Designing a nanobody against DUF498 from Desulfonema limicola

The chemical problem at this site is that greasy and charged side chains sit close together, on a surface assembled from helices, strands and loops. A binder has to cover hydrophobic groups without stranding a charge away from water, and its loops have to adopt a shape that allows both. The target is DUF498 from Desulfonema limicola, possibly one domain of the full protein, and the binder is a 113-residue nanobody. All structures and binding effects here are computed from models, with nothing measured.

Target sequence: MKSPIIEAIQWGSMKLEGYPSGRDFMIYPGGAKSWDWNESNTSHEKGIQPKDIQFLIDKGAVNIVLATGMNSRLKVSDAAIEFLEKTGIEYCILSTEDAVKEYNRLASTIPVGGLFHTTC

Starting nanobody: QVQLVESGGGLVQPGRSLRLSCAASGYYFFLLAMAWYRQAPGKQRELVASIRSRGRTKYADSVKGRFTISRDNGKNTVYLQMNSLKPEDTAVYYCNVPYRNYWGQGTQVTVSS

Numbering runs sequentially along each chain, without an antibody scheme. Mutations are always in the binder, and each trial is compared with the reference, meaning the best design so far. The first reference is the starting nanobody, which the model cannot place on the target with confidence.

Trial 1 is L32F, in CDR1, and it is predicted to weaken binding. An aromatic ring replaces a branched aliphatic side chain, but neither version docks convincingly, so there are no contacts to explain the drop. Leu32 stays.

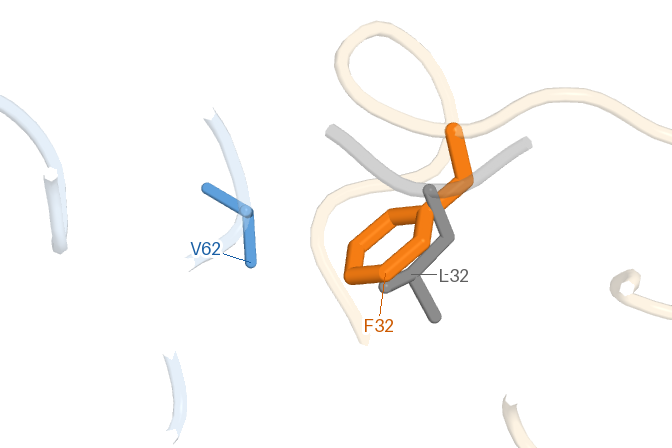
L32F near target Val62, with the old side chain in gray, the new one in orange and target residues in blue. Dashes in these pictures mark polar contacts in a single prediction; the text follows the consensus of the predictions, so the two can differ.

In trial 2, the F30N mutation is expected to spare affinity. This swaps a CDR1 ring for a small polar amide. The binder's placement remains uncertain either way, and the reference is unchanged.

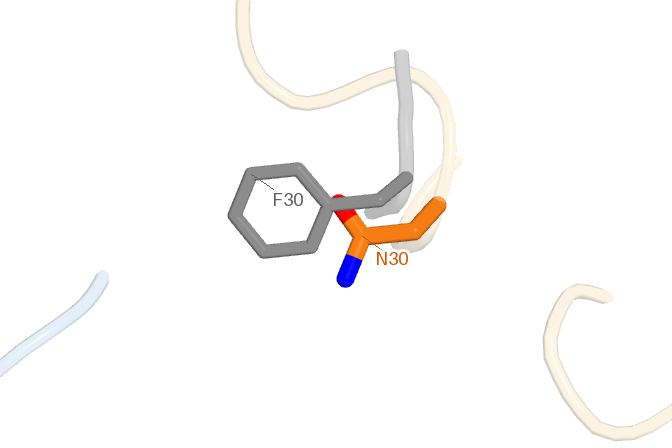
F30N, with no target residue close enough to draw.

Trial 3 combines Y99P and R100M in CDR3, and the prediction is strongly favorable. A defined complex now appears, with Pro99 resting against target Ile57 and Ile89, and Met100 against target Val62. These aliphatic residues plausibly suit a proline ring and a thioether better than a phenol and a charged guanidinium, and proline may also stiffen the loop. The mutations arrive together, so neither can take the credit alone. Both go into the new reference.

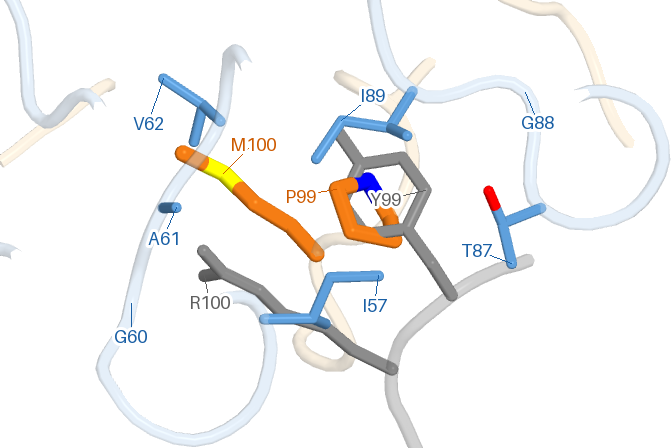
Y99P and R100M among target residues including Ile57, Val62 and Ile89.

For trial 4, the model suggests that Y28D leaves affinity about where it was. Asp28 lies against target Thr109 just as the tyrosine did, while binder Tyr27 picks up contact with target Ile110. This CDR1 position apparently does not need a ring. The reference keeps Tyr28.

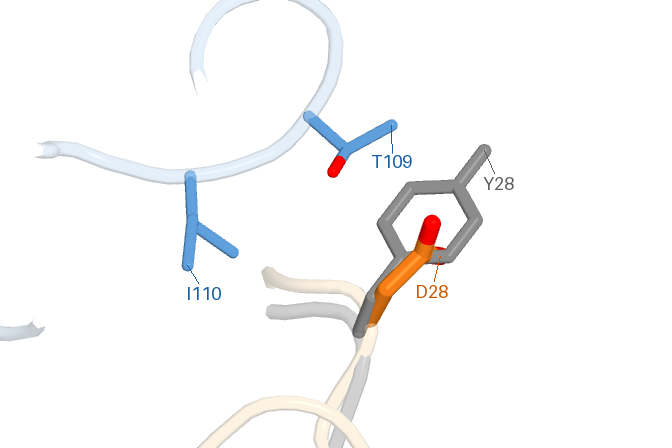
Y28D beside target Thr109 and Ile110.

Trial 5 tests S53A in CDR2, which is neutral for predicted binding. Ser53 hydrogen bonds to target Glu90 through both its backbone and its side chain. Alanine retains the backbone bond and packs against the glutamate, although binder Ala33 loses its own backbone bond to Glu90. The hydroxyl therefore looks dispensable, but removing it gains nothing, and Ser53 stays.

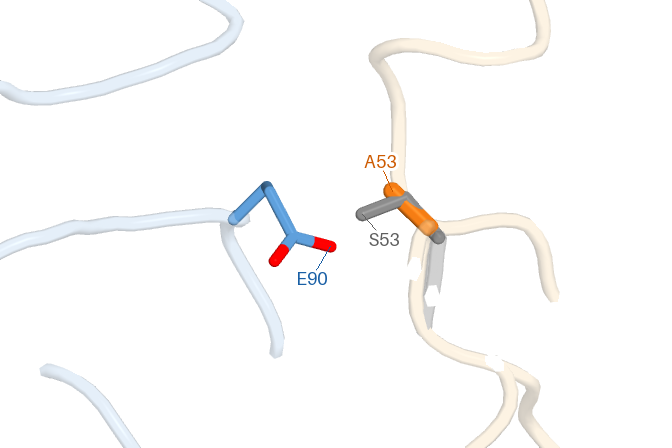
S53A next to target Glu90.

In trial 6, after P98A, modelled binding deteriorates sharply. Alanine still touches target Gly88, as the proline does, and the damage shows up over in CDR1. Binder Leu31 and Ala33 lose their backbone hydrogen bonds to target Asn63 and Glu90, respectively, and Leu32 comes away from target Val62. My reading is that Pro98 holds a CDR3 shape that helps the neighboring loop seat. It is retained.

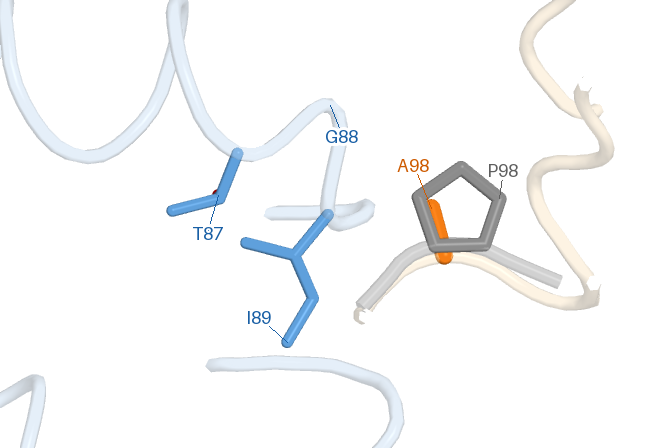
P98A alongside target Thr87, Gly88 and Ile89.

Trial 7, Y28F, is predicted to leave binding essentially as is. Phenylalanine makes the same contact with target Thr109, so the tyrosine hydroxyl seems to contribute little. The reference does not change.

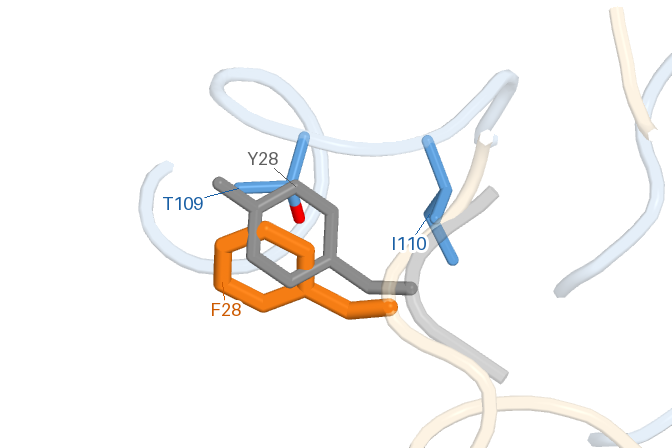
Y28F beside target Thr109 and Ile110.

In trial 8, the L31D mutation boosts predicted affinity. Leu31, in CDR1, lies against target Leu106 and Ile110. Aspartate gives up Ile110 but keeps Leu106 and the backbone hydrogen bond to target Asn63, and it adds a salt bridge to target Arg105. Elsewhere, binder Val97 gains contact with target Val62, while Ala33 loses its backbone bond to target Glu90. The new carboxylate also sits near target Glu102, a like charge, but the salt bridge presumably outweighs that cost. A position that touches hydrophobic residues can still favor a charge when a partner is within reach. Asp31 joins the reference.

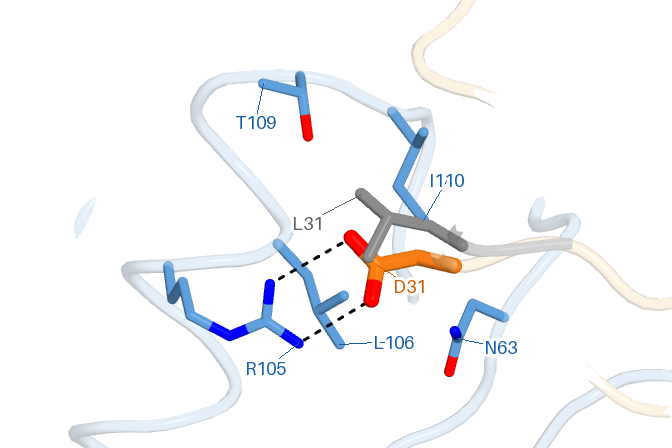
L31D with target Asn63, Arg105, Leu106 and Ile110.

Trial 9 pairs L32F with R52K, and the computed effect is strongly unfavorable. Phe32 touches the same target residues as the leucine, Val62 and Ile110. In CDR2, Lys52 keeps the arginine's hydrogen bonds to the backbone of target Gly88 and Ile89 and its contact with Glu90, but loses the salt bridge to Glu85 and the packing on Gly88 and Tyr91. Asp31 is no longer close to target Glu102, which evidently cannot compensate. Arginine's broad guanidinium can probably span more partners than lysine's amine. Still, L32F scored poorly by itself in the starting design, so the blame cannot be assigned. Neither mutation is kept.

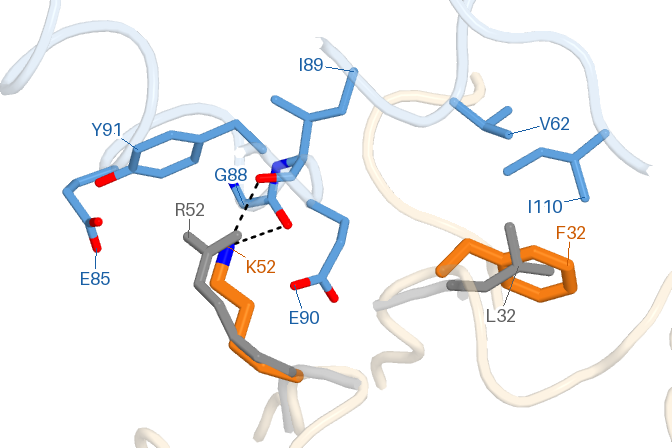
R52K and L32F with target residues including Val62, Glu85, Gly88, Glu90 and Ile110.

For trial 10, the model suggests that V97K leaves affinity far lower than before. Val97, in CDR3, sits against target Val62, and with lysine there the complex is no longer reliably placed. A long, charged side chain probably fits badly into this hydrophobic contact. Val97 stays.

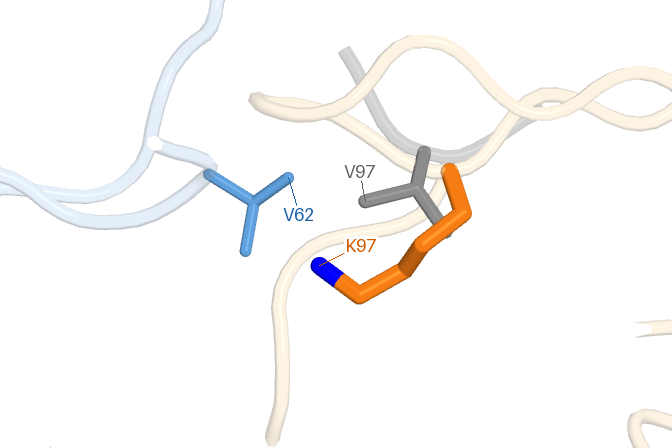
V97K laid onto the earlier design's pose, near target Val62.

Trial 11 combines Y28H and P98A, which together are detrimental to predicted binding. His28 only grazes target Thr109 and Ile110, while Ala98 still meets target Gly88. Given the earlier result for P98A alone and the tolerance at position 28, the missing proline is the likelier cause. Both mutations are dropped.

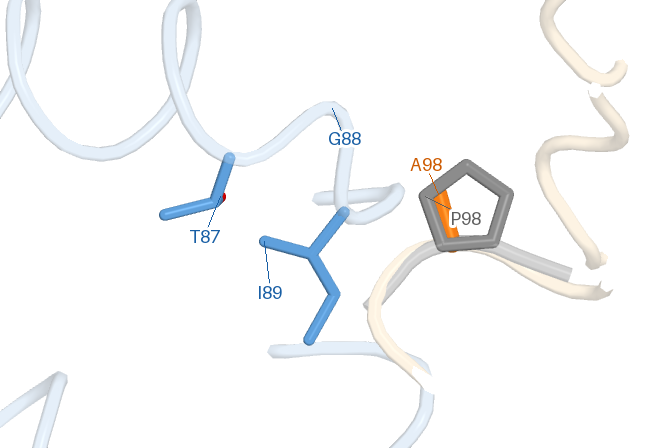
P98A alongside target Thr87, Gly88 and Ile89.

In trial 12, after P99V, expected binding falls steeply. The proline nestles against target Ile57 and Ile89, whereas the valine variant has no trustworthy binding mode. Valine is hydrophobic and similar in size, so greasiness alone appears insufficient. The ring's shape or its restraint on the backbone may be what matters. Pro99 remains.

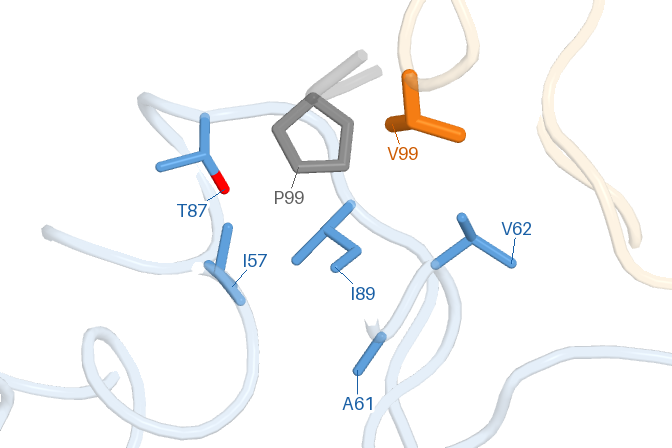
P99V near target Ile57, Val62 and Ile89.

Trial 13 introduces D31F and R56S, which are predicted to weaken binding. Phe31 keeps the backbone bond to target Asn63 and spreads over Arg105, Leu106, Thr109 and Ile110, but cannot form the salt bridge to Arg105. In CDR2, Ser56 has no lasting target contact, whereas Arg56 pairs with target Glu85. Binder Arg52 also comes off target Gly88. Wider packing apparently does not repay the lost charge pairing, though each mutation's share is unknown. The reference stands.

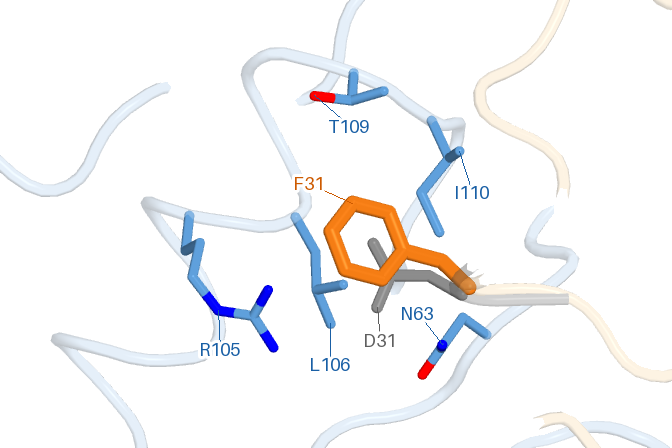
D31F with target Asn63, Arg105, Leu106, Thr109 and Ile110.

In trial 14, the S53Y and P98V mutations severely compromise modelled affinity. Tyr53 keeps the backbone bond and packing with target Glu90 but loses the side-chain hydrogen bond. Val98 still touches target Gly88, and Pro99 gains contact with target Val62. These modest changes hardly explain so large a drop. Losing Pro98 is a reasonable suspect, but the bulk of tyrosine could also contribute. Neither is carried forward.

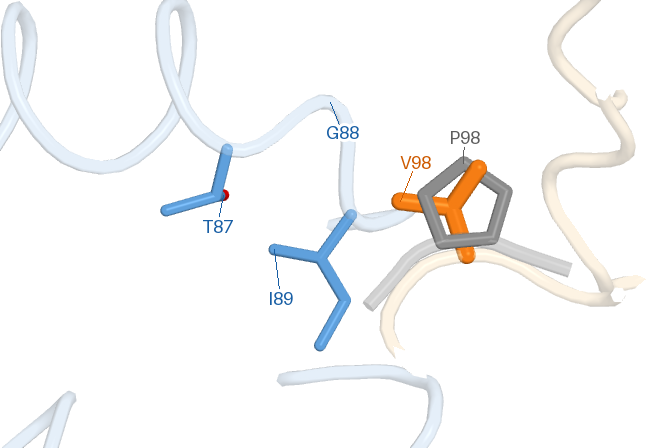
P98V alongside target Thr87, Gly88 and Ile89.

Trial 15 is P99A, and the prediction is unfavorable. Alanine still reaches target Ile57 and Ile89, but neighboring Met100 loses its hold on target Val62. The penalty is smaller than with valine, and both results fit the idea that Pro99 shapes the loop as well as making contacts itself. The proline stays.

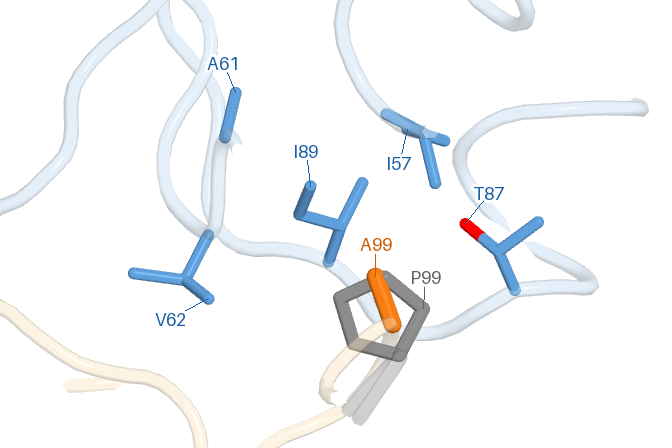
P99A near target Ile57, Val62 and Ile89.

For trial 16, the model suggests that A33G lowers affinity. Ala33, in CDR1, packs against target Glu90, and glycine trades that contact for a backbone hydrogen bond to the same residue. The lost methyl group, or the extra flexibility of glycine, may cost more than the bond returns. Ala33 is kept.

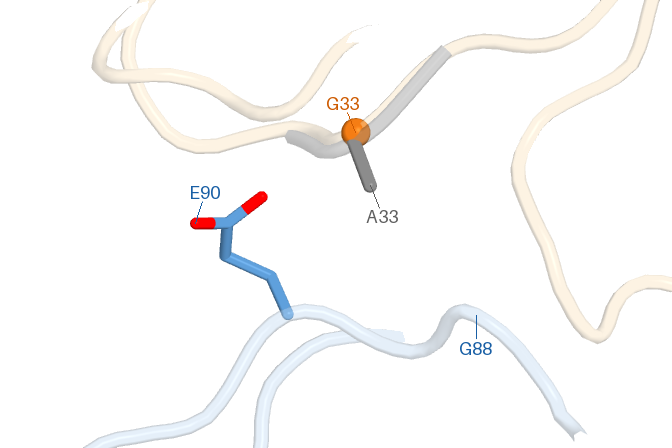
A33G near target Gly88 and Glu90.

Trial 17 tests S53D, which is highly detrimental to predicted binding. Serine hydrogen bonds to target Glu90, while the aspartate variant cannot be docked with any certainty. Repulsion between neighboring carboxylates is the natural explanation, particularly since alanine was tolerated here. Ser53 stays.

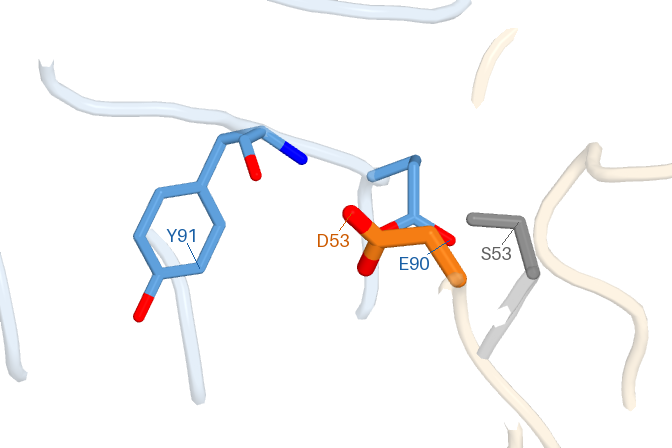
S53D laid onto the earlier design's pose, near target Glu90 and Tyr91.

In trial 18, after Y28W, computed binding remains comparable. Tryptophan gives up the contact with target Thr109 and only brushes Ile110. With aspartate and phenylalanine also making little difference, position 28 looks peripheral. The reference keeps its tyrosine.

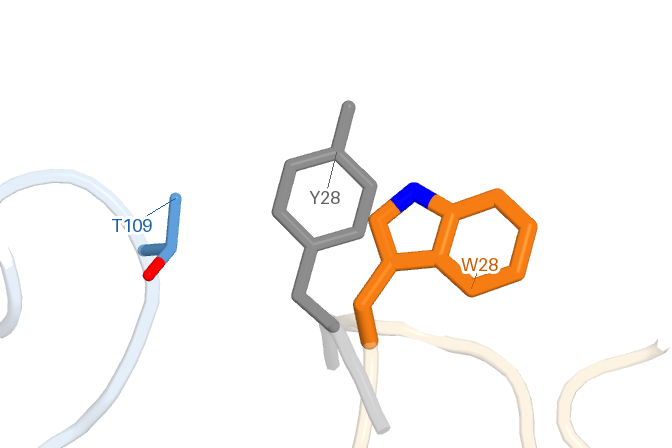
Y28W near target Thr109.

Trial 19 applies F30N to the current reference, and it is predicted to strengthen binding. Neither phenylalanine nor asparagine makes a persistent target contact. Binder Asp31 is no longer close to the like charge of target Glu102, while Leu32 loses contact with target Val62 and Ile110. A small rearrangement of CDR1 may be relieving repulsion, but the contacts do not settle the cause. The same mutation was neutral in the starting design, so its value seems to depend on the rest of the binder. Asn30 is carried forward.

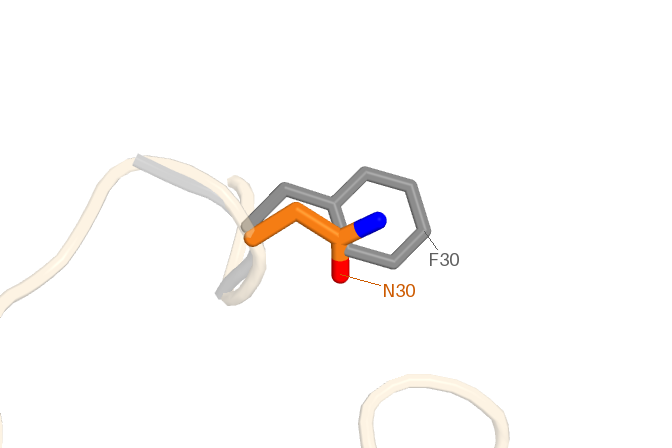
F30N, with no target residue near enough to be shown.

The best design overall carries F30N, L31D, Y99P and R100M. It is predicted to bind far better than the starting nanobody, with a confidently modelled interface.

Final nanobody: QVQLVESGGGLVQPGRSLRLSCAASGYYFNDLAMAWYRQAPGKQRELVASIRSRGRTKYADSVKGRFTISRDNGKNTVYLQMNSLKPEDTAVYYCNVPPMNYWGQGTQVTVSS

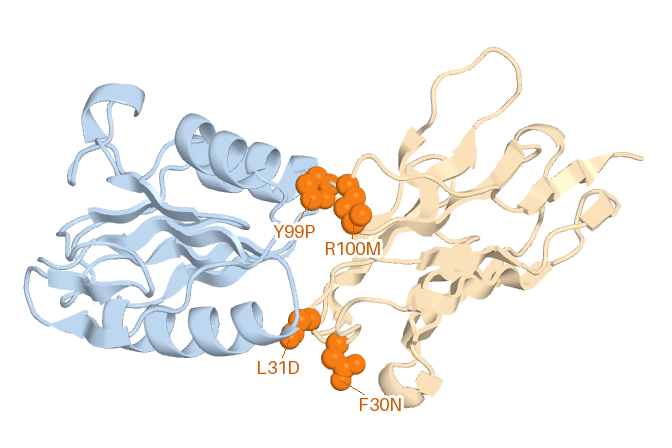
The whole final complex, with the target in pale blue, the binder in pale orange and side chains that differ from the start as orange spheres.

So what does this target want? The predictions favor a hydrophobic, conformationally restrained CDR3, with Val97 and Met100 on target Val62, Pro98 on Gly88, and Pro99 on Ile57 and Ile89. Around it they favor matched charges: Asp31 facing target Arg105, and Arg52 and Arg56 facing target Glu85, although those arginines were only changed alongside other mutations. Target Glu90 is best met by small, uncharged side chains, alanine at 33 and serine or alanine at 53.

In the final model, binder Lys58 also hydrogen bonds to the backbone of target Glu85, and Tyr27 covers target Ile110 and Pro111, but neither was varied. Position 28 is permissive, and asparagine is preferred over phenylalanine at 30 once the rest is in place. The predictions argue against replacing either CDR3 proline, putting lysine at 97, trimming position 33 to glycine, or placing an acid at 53 beside target Glu90.